Biochemist: The target is a bacterial glycine cleavage system H protein: MAVPNELKYSKEHEWVKVEGNVATIGITEYAQSELGDIVFVELPETDDEINEGDTFGSVESVKTVSELYAPISGKVVEVNEELEDSPEFVNESPYEKAWMVKVEISDESQLEALLTAEKYSEMIGE

The starting binder is a nanobody: QVQLVESGGGLVQPGRSLRLSCAASGYKRKIGRMAWYRQAPGKQRELVASITRRGRTIYADSVKGRFTISRDNGKNTVYLQMNSLKPEDTAVYYCNVGLRKYWGQGTQVTVSS

Predicted structure:
Amino acid sequence: MAVPNELKYSKEHEWVKVEGNVATIGITEYAQSELGDIVFVELPETDDEINEGDTFGSVESVKTVSELYAPISGKVVEVNEELEDSPEFVNESPYEKAWMVKVEISDESQLEALLTAEKYSEMIGE
Amino acid sequence: QVQLVESGGGLVQPGRSLRLSCAASGYKRKIGRMAWYRQAPGKQRELVASITRRGRTIYADSVKGRFTISRDNGKNTVYLQMNSLKPEDTAVYYCNVGLRKYWGQGTQVTVSS
Repeated sequence: MAVPNELKYSKEHEWVKVEGNVATIGITEYAQSELGDIVFVELPETDDEINEGDTFGSVESVKTVSELYAPISGKVVEVNEELEDSPEFVNESPYEKAWMVKVEISDESQLEALLTAEKYSEMIGE
Repeated sequence: QVQLVESGGGLVQPGRSLRLSCAASGYKRKIGRMAWYRQAPGKQRELVASITRRGRTIYADSVKGRFTISRDNGKNTVYLQMNSLKPEDTAVYYCNVGLRKYWGQGTQVTVSS
């Protein structure tokens, strides 16, 4: 199970890539493997505000529906529109093609609560 | 502009049925979860039922077995069939889409003798 070292992680299985004041968010390879085939991804719109700990979207698989929880607070500046027509990218390329939103971070201190790749790997049992 | 147009509310006697509908327009993506909420006087707005794009449903305990949510993705319309209505179901019913962002103006349902 891939857990890239350069990313940070939430306990709800979201990954976060920080570049300057912008965070890119998606779900991990572990999360997509547990969910199975993804058939729909619901995401916010650009300019929406998301708040740490609140839902910001959902994924629907053939087995279940899972909420997406915001790992940090901020304003949505970009949404991956390809996931509307190609939700399977979540299964096939969770860290590359299936990034979900890019968020302008409003509270950088929230990054300190996120897990390192090592801590996230321990949490999911490797 | 996203607009939600609700219909089907009214005054009915206990035990009767109503069917609510809500048509969404102006949403630029495929609509995900659609939901009905209600708010009785002096109470907080509460979830009644929701339905995902693929048809998975959630119901409040108070309405399970009596209410049925459904949707028509081609018309971007969500429905609420309300059977065996009780006075406790009296409320304004609101349609919701867009991750709780967009709301209709509400339709009154009144259940009384």

Where do they meet?

Structural biologist: On an acidic surface of the target, spanning V39 to D48, F56 to E67 and V79 to D85. The binder's CDR1 reaches F40, E42 and the helical residues E81, E84 and D85. CDR2 lies around E60, and CDR3 beside E42 to D48. Numbering runs sequentially along each chain, without an antibody scheme. All structures and outcomes here are computed, and none is confirmed by experiment.

Biochemist: Would I31L likely compromise the binder's hold on the target?

Structural biologist: Yes, it is predicted to weaken it severely. I31, in CDR1, only grazes the target's F40, yet with leucine the binder cannot be placed reliably. So small a contact does not explain the loss; perhaps isoleucine's shape supports the loop.

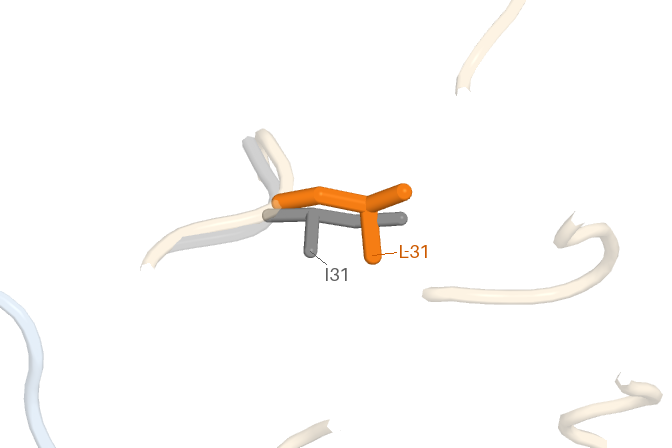
I31L laid onto the earlier pose, with the old side chain gray and the new one orange; target residues, otherwise blue, are too distant to appear. Each close-up shows one of several predicted models, with close polar atoms joined by dashes; the text follows the consensus of the predictions, so the two can differ.

Biochemist: True or false: R100K would cost the binder some binding.

Structural biologist: False; it gains predicted binding, and this variant becomes the baseline. Neither arginine nor lysine at this CDR3 position keeps a lasting contact with the target, and both are positive, so the contacts leave the gain unexplained.

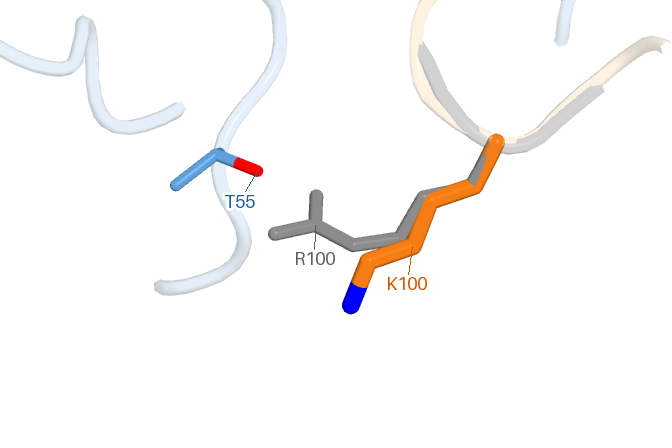
R100K, shown with the target's T55.

Biochemist: How would you categorise Y27V: affinity-enhancing, reducing or neutral?

Structural biologist: Strongly affinity-reducing, in the prediction. Y27 in CDR1 brushes the target's E42 and E45, while valine makes no consistent contact. Farther away, the binder's R56 loses its salt bridge to E60 and its hydrogen bond to the S61 backbone, suggesting that the ring helps seat the whole binder.

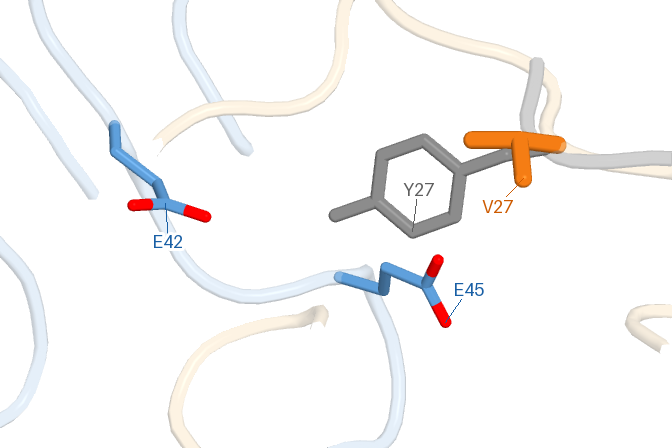
Y27V beside the target's E42 and E45.

Biochemist: K30N with R33Q: good idea or bad idea for binding?

Structural biologist: Bad idea; predicted binding drops sharply, and no dependable pose emerges. In CDR1, K30 rests against the target's F40 and E84 and pairs with D85, while R33 pairs with E67 and makes a backbone hydrogen bond to E42. Neutral amides cannot replace those salt bridges, a likely cause, though the two mutations' effects cannot be separated.

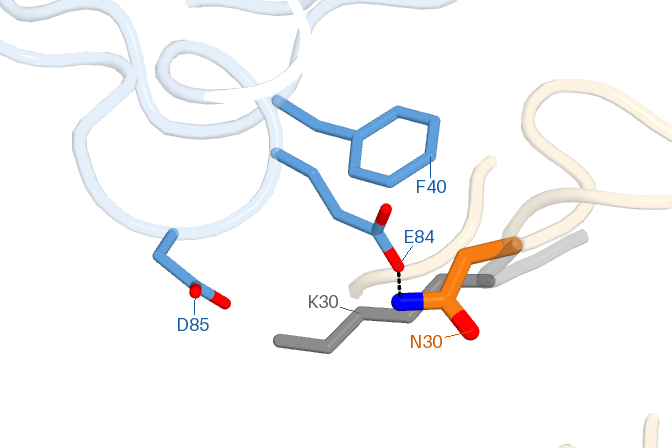
K30N with the target's F40, E84 and D85.

Biochemist: Explain what G55S together with R56I does to binding.

Structural biologist: The pair enhances modelled binding, and both CDR2 mutations join the baseline. The binder's residue 55 just skims the target's E60 either way. R56 has a salt bridge to E60, hydrogen bonds to the backbone of S61, V62 and K63, and a contact with T64; isoleucine simply packs against E60 and T64. A compact nonpolar group may suit this spot, but neither mutation can take the credit alone.

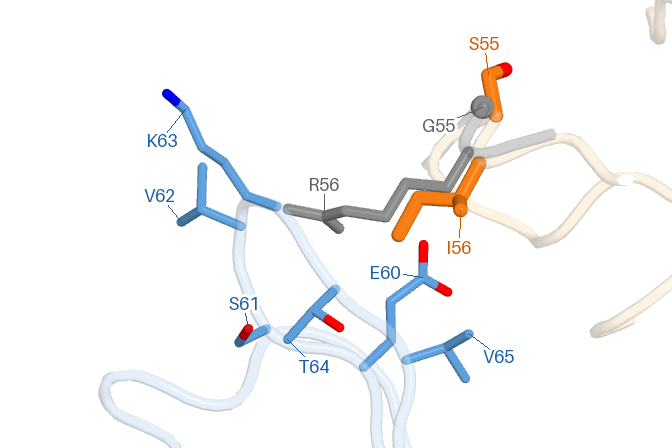
R56I and G55S along the target's E60 to V65.

Biochemist: Does Y102G reduce the binder's affinity?

Structural biologist: Yes, it greatly reduces the expected affinity. Y102 in CDR3 lies against the target's E45 and hydrogen-bonds to it. Glycine has no side chain to do either, and the binder's placement becomes uncertain. Extra loop flexibility may add to the damage.

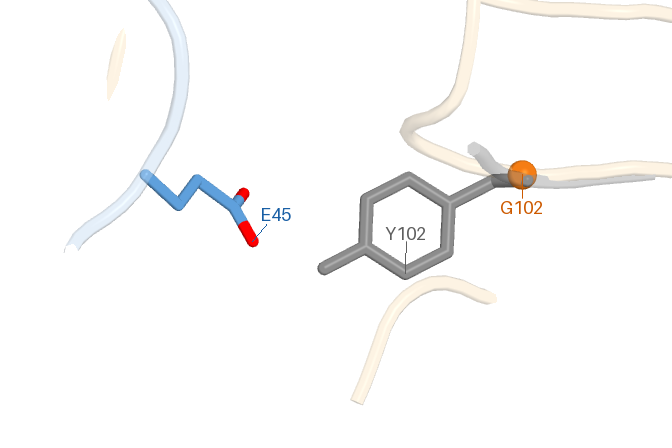
Y102G laid onto the earlier pose, next to the target's E45.

Biochemist: Would L99S be likely to loosen the binder's hold?

Structural biologist: Yes, by a wide predicted margin. L99 in CDR3 nestles against the target's E42, L43, P44 and G57, whereas the serine variant finds no convincing pose. A small polar side chain probably cannot cover this patch as leucine does.

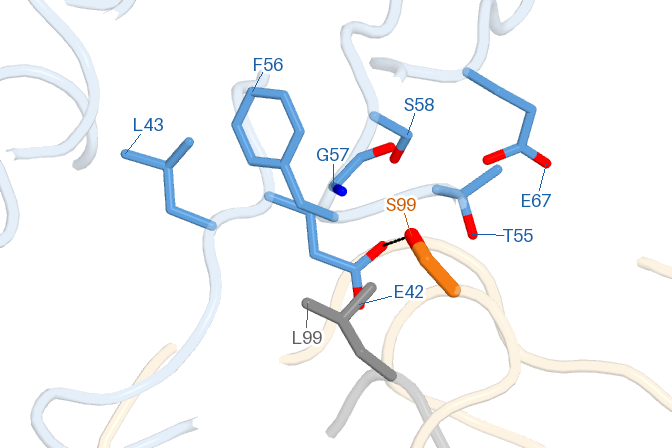
L99S among target residues including E42, L43, G57 and E67.

Biochemist: True or false: R54V would sacrifice some binding.

Structural biologist: False; computed binding improves, and V54 enters the baseline. This CDR2 position keeps its backbone hydrogen bond and packing with the target's E60, giving up only the contact with V39. Arginine forms no salt bridge here, so its charge may be dispensable, and the branched valine might steady the backbone.

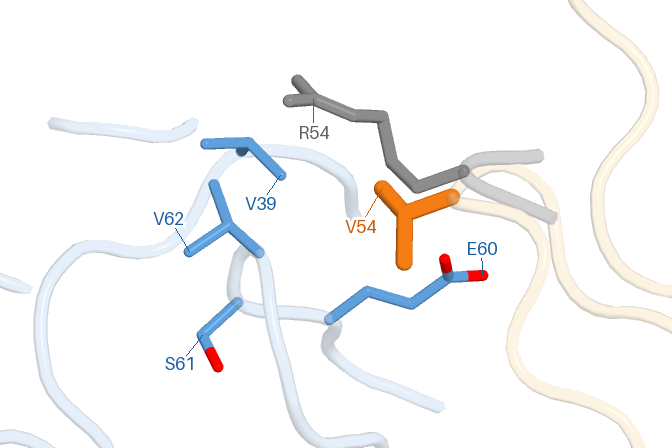
R54V with the target's V39, E60, S61 and V62.

Biochemist: Is T52P affinity-enhancing, reducing or neutral?

Structural biologist: Affinity-reducing, as modelled. Proline at this CDR2 position still sits against the target's E60 and V65 but loses threonine's hydrogen bond to E60. Its neighbours adjust: S55 gains hydrogen bonds to the target's E60 and S61, V54 trades packing on E60 for V39, and I56 leaves T64. The new contacts apparently do not repay the losses.

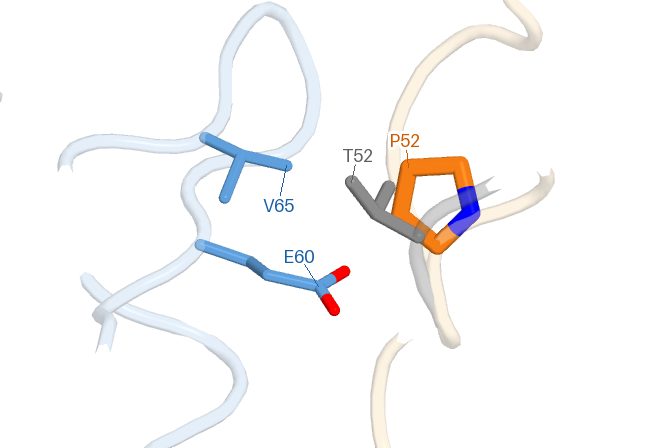
T52P against the target's E60 and V65.

Biochemist: Y27E plus G98K: good or bad for binding?

Structural biologist: Bad; predicted binding falls steeply. In CDR3, G98 hardly reaches the target's E42, and lysine adds a salt bridge to E45. However, E27 brings a negative charge close to that same E45, and the binder's R29 shifts its packing from E45 to E84 while L99 loses L43. Repulsion or the missing ring could outweigh the new bridge; G98K's own effect is unknown.

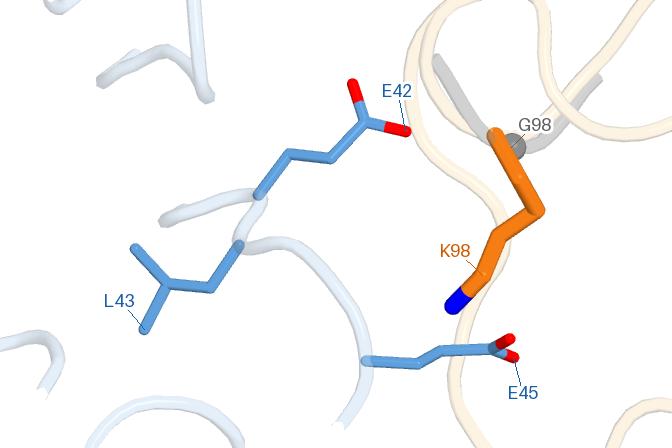
G98K near the target's E42, L43 and E45.

Biochemist: What does G32D do to binding?

Structural biologist: It badly impairs binding in the prediction. G32 in CDR1 lightly touches the target's F40 and E42, and with aspartate there is no trustworthy pose. Added bulk and a negative charge near E42 are both plausible causes.

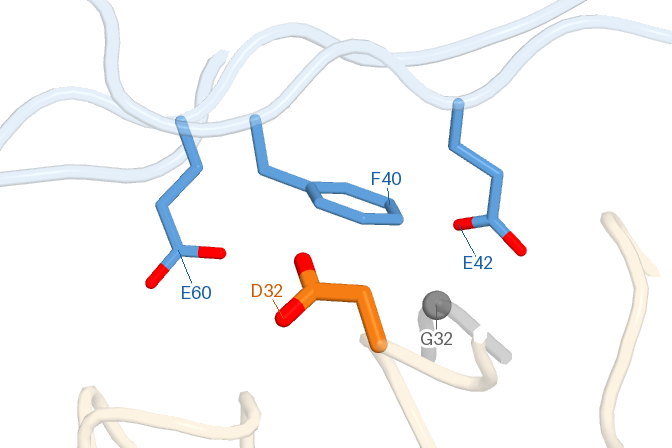
G32D with the target's F40, E42 and E60.

Biochemist: Does I56Y lower affinity?

Structural biologist: Yes, computed affinity goes down. In the current baseline, the binder's I56 spans the target's K63, T64 and V65, but tyrosine retains only V65. The larger, flat ring seems to fit this stretch less well.

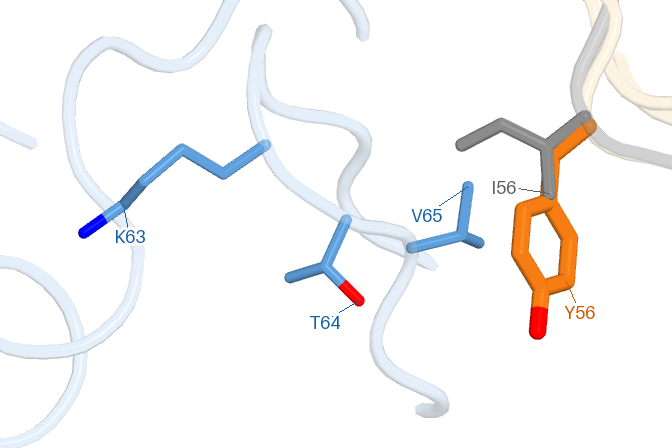
I56Y beside the target's K63, T64 and V65.

Biochemist: Would Y102K likely compromise the hold?

Structural biologist: Yes, the modelled hold is far weaker. Lysine could in principle pair with the target's E45, but it replaces tyrosine's packing and hydrogen bond with no stable contact. The binder's R33 also loses its bonds to E42 and E67, and R29 its bond to P44, although G32 gains one to E42. As with glycine, the missing tyrosine looks like the problem.

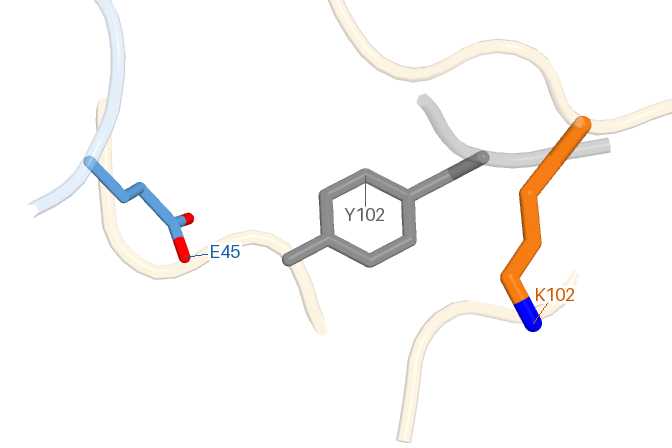
Y102K next to the target's E45.

Biochemist: True or false: Y27E with L99R would cost binding.

Structural biologist: True, much of the predicted binding is lost. R99 forms salt bridges with the target's E42 and E67 and a hydrogen bond to its T55, but keeps only G57 of leucine's packing partners. E27 has no settled contact. The binder's R29 leaves L43, P44 and E45 for E84 and D85, and K30 gains a bond to E84. Either mutation could be responsible, and the added salt bridges do not rescue the pair.

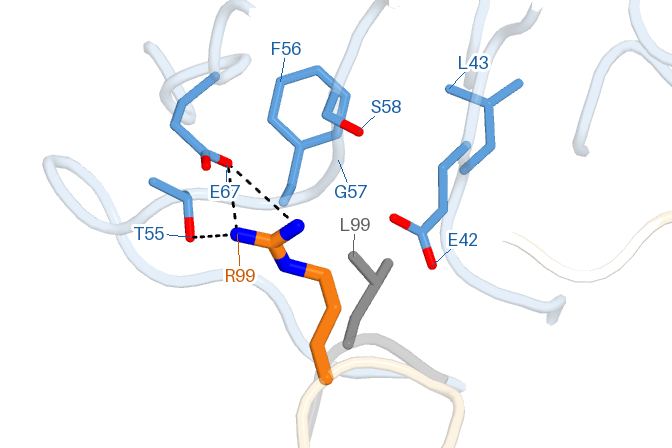
L99R among target residues including E42, T55, G57 and E67.

Biochemist: Categorise V54H by its effect on affinity.

Structural biologist: Roughly affinity-neutral, by prediction, so the baseline keeps valine. Histidine preserves the packing and backbone hydrogen bond with the target's E60, adds another bond to it and reaches V39. The binder's I56 gains contact with E60, while R53 loses its backbone bond there. These changes may simply cancel.

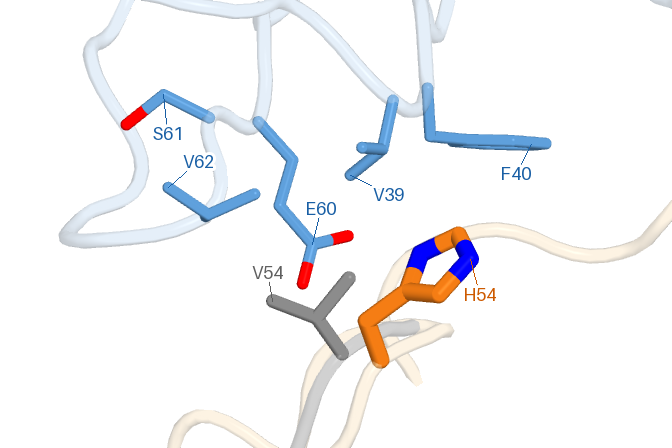
V54H with target residues including V39, F40 and E60.

Biochemist: Is R53L a good or bad idea?

Structural biologist: A bad one; expected binding drops. Like arginine, leucine at this CDR2 position leans on the target's F40 and makes a backbone hydrogen bond to E60, so the contacts offer no explanation. Losing a positive charge near an acidic surface is one possibility.

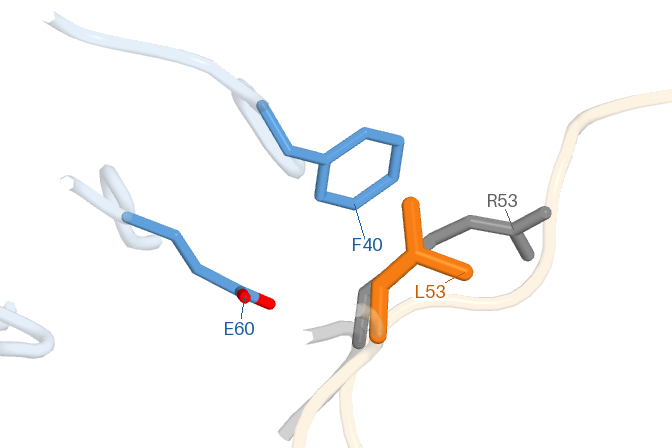
R53L beside the target's F40 and E60.

Biochemist: Explain what Y27K and I56V do together.

Structural biologist: They heavily impair modelled binding. K27 keeps only a faint touch on the target's E45, and the shorter V56 holds K63 but lets go of T64 and V65. The binder's R29 also loses L43 and E45, and V54 its backbone bond to E60. Every variant lacking Y27 has fared poorly, though reduced packing by V56 may contribute here.

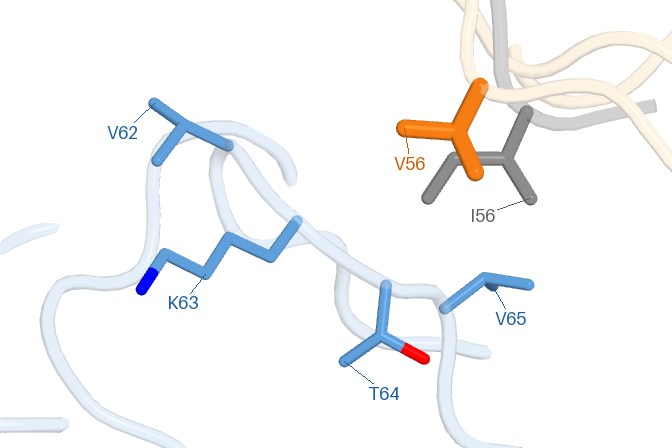
I56V along the target's V62 to V65.

Biochemist: Does R53I reduce affinity?

Structural biologist: Yes, it is predicted to. Isoleucine stays against the target's F40, but the backbone hydrogen bond to E60 disappears. Since leucine keeps that bond and also does worse, arginine's charge or reach is the likelier common factor.

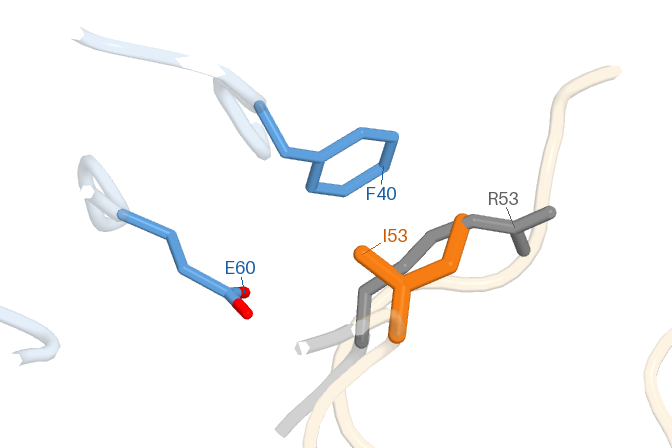
R53I with the target's F40 and E60.

Biochemist: Would L99I likely weaken the hold?

Structural biologist: Yes, the computed hold weakens. Isoleucine keeps the target's E42 but loses L43, P44 and G57, while the binder's R29 picks up V79. The two side chains are equal in size, so leucine's branching probably matches this patch better.

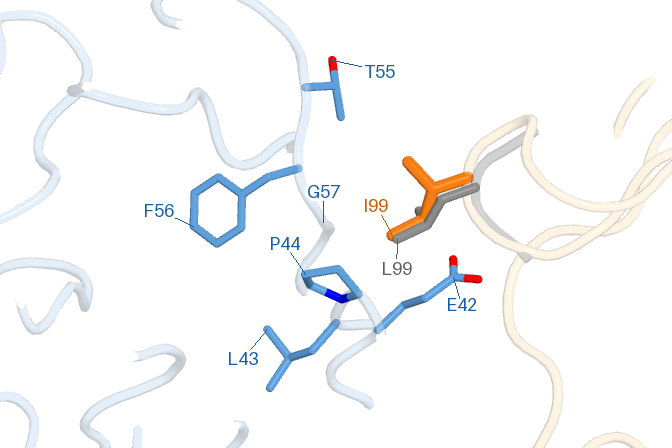
L99I among target residues including E42, L43, P44 and G57.

Biochemist: Which design comes out best overall?

Structural biologist: The one carrying R54V, G55S, R56I and R100K. It is predicted to bind far better than the start, with a confidently modelled interface.

Its sequence is: QVQLVESGGGLVQPGRSLRLSCAASGYKRKIGRMAWYRQAPGKQRELVASITRVSITIYADSVKGRFTISRDNGKNTVYLQMNSLKPEDTAVYYCNVGLKKYWGQGTQVTVSS

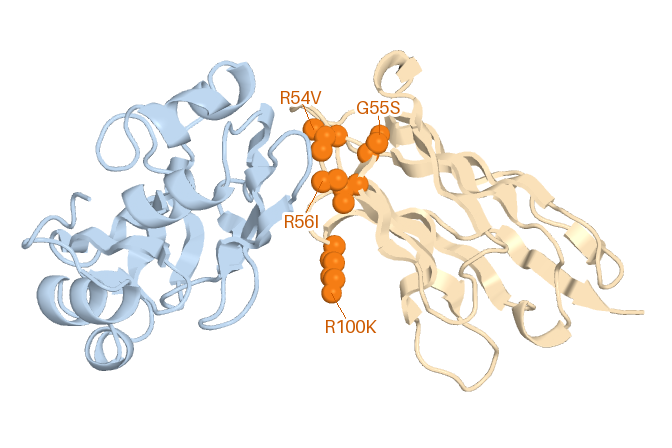
The whole final complex, with the target pale blue, the binder pale orange and the side chains that differ from the start as orange spheres.

Biochemist: So what does this target want from a binder?

Structural biologist: The predictions favor positive side chains placed where they meet its acids: the binder's R29 with E81, R33 with E67, and K101 with E45 and D48. They also favor keeping K30 and R53 against the target's F40. In CDR3, they prefer leucine at 99, over the target's E42 to P44 and G57, tyrosine at 102 against E45, and, for unclear reasons, lysine at 100.

In CDR2, the favored arrangement surrounds the target's E60 with hydrogen bonds from T52 and the backbone of residues 53 and 54, with valine or histidine at 54. Isoleucine at 56, introduced alongside S55, covers the target's K63 to V65.

The predictions argue against disturbing the binder's Y27, I31 and G32, however light their contacts, and against adding acidic residues to CDR1. They also discourage trading a well-fitted leucine or tyrosine for a positive charge merely because the target is acidic.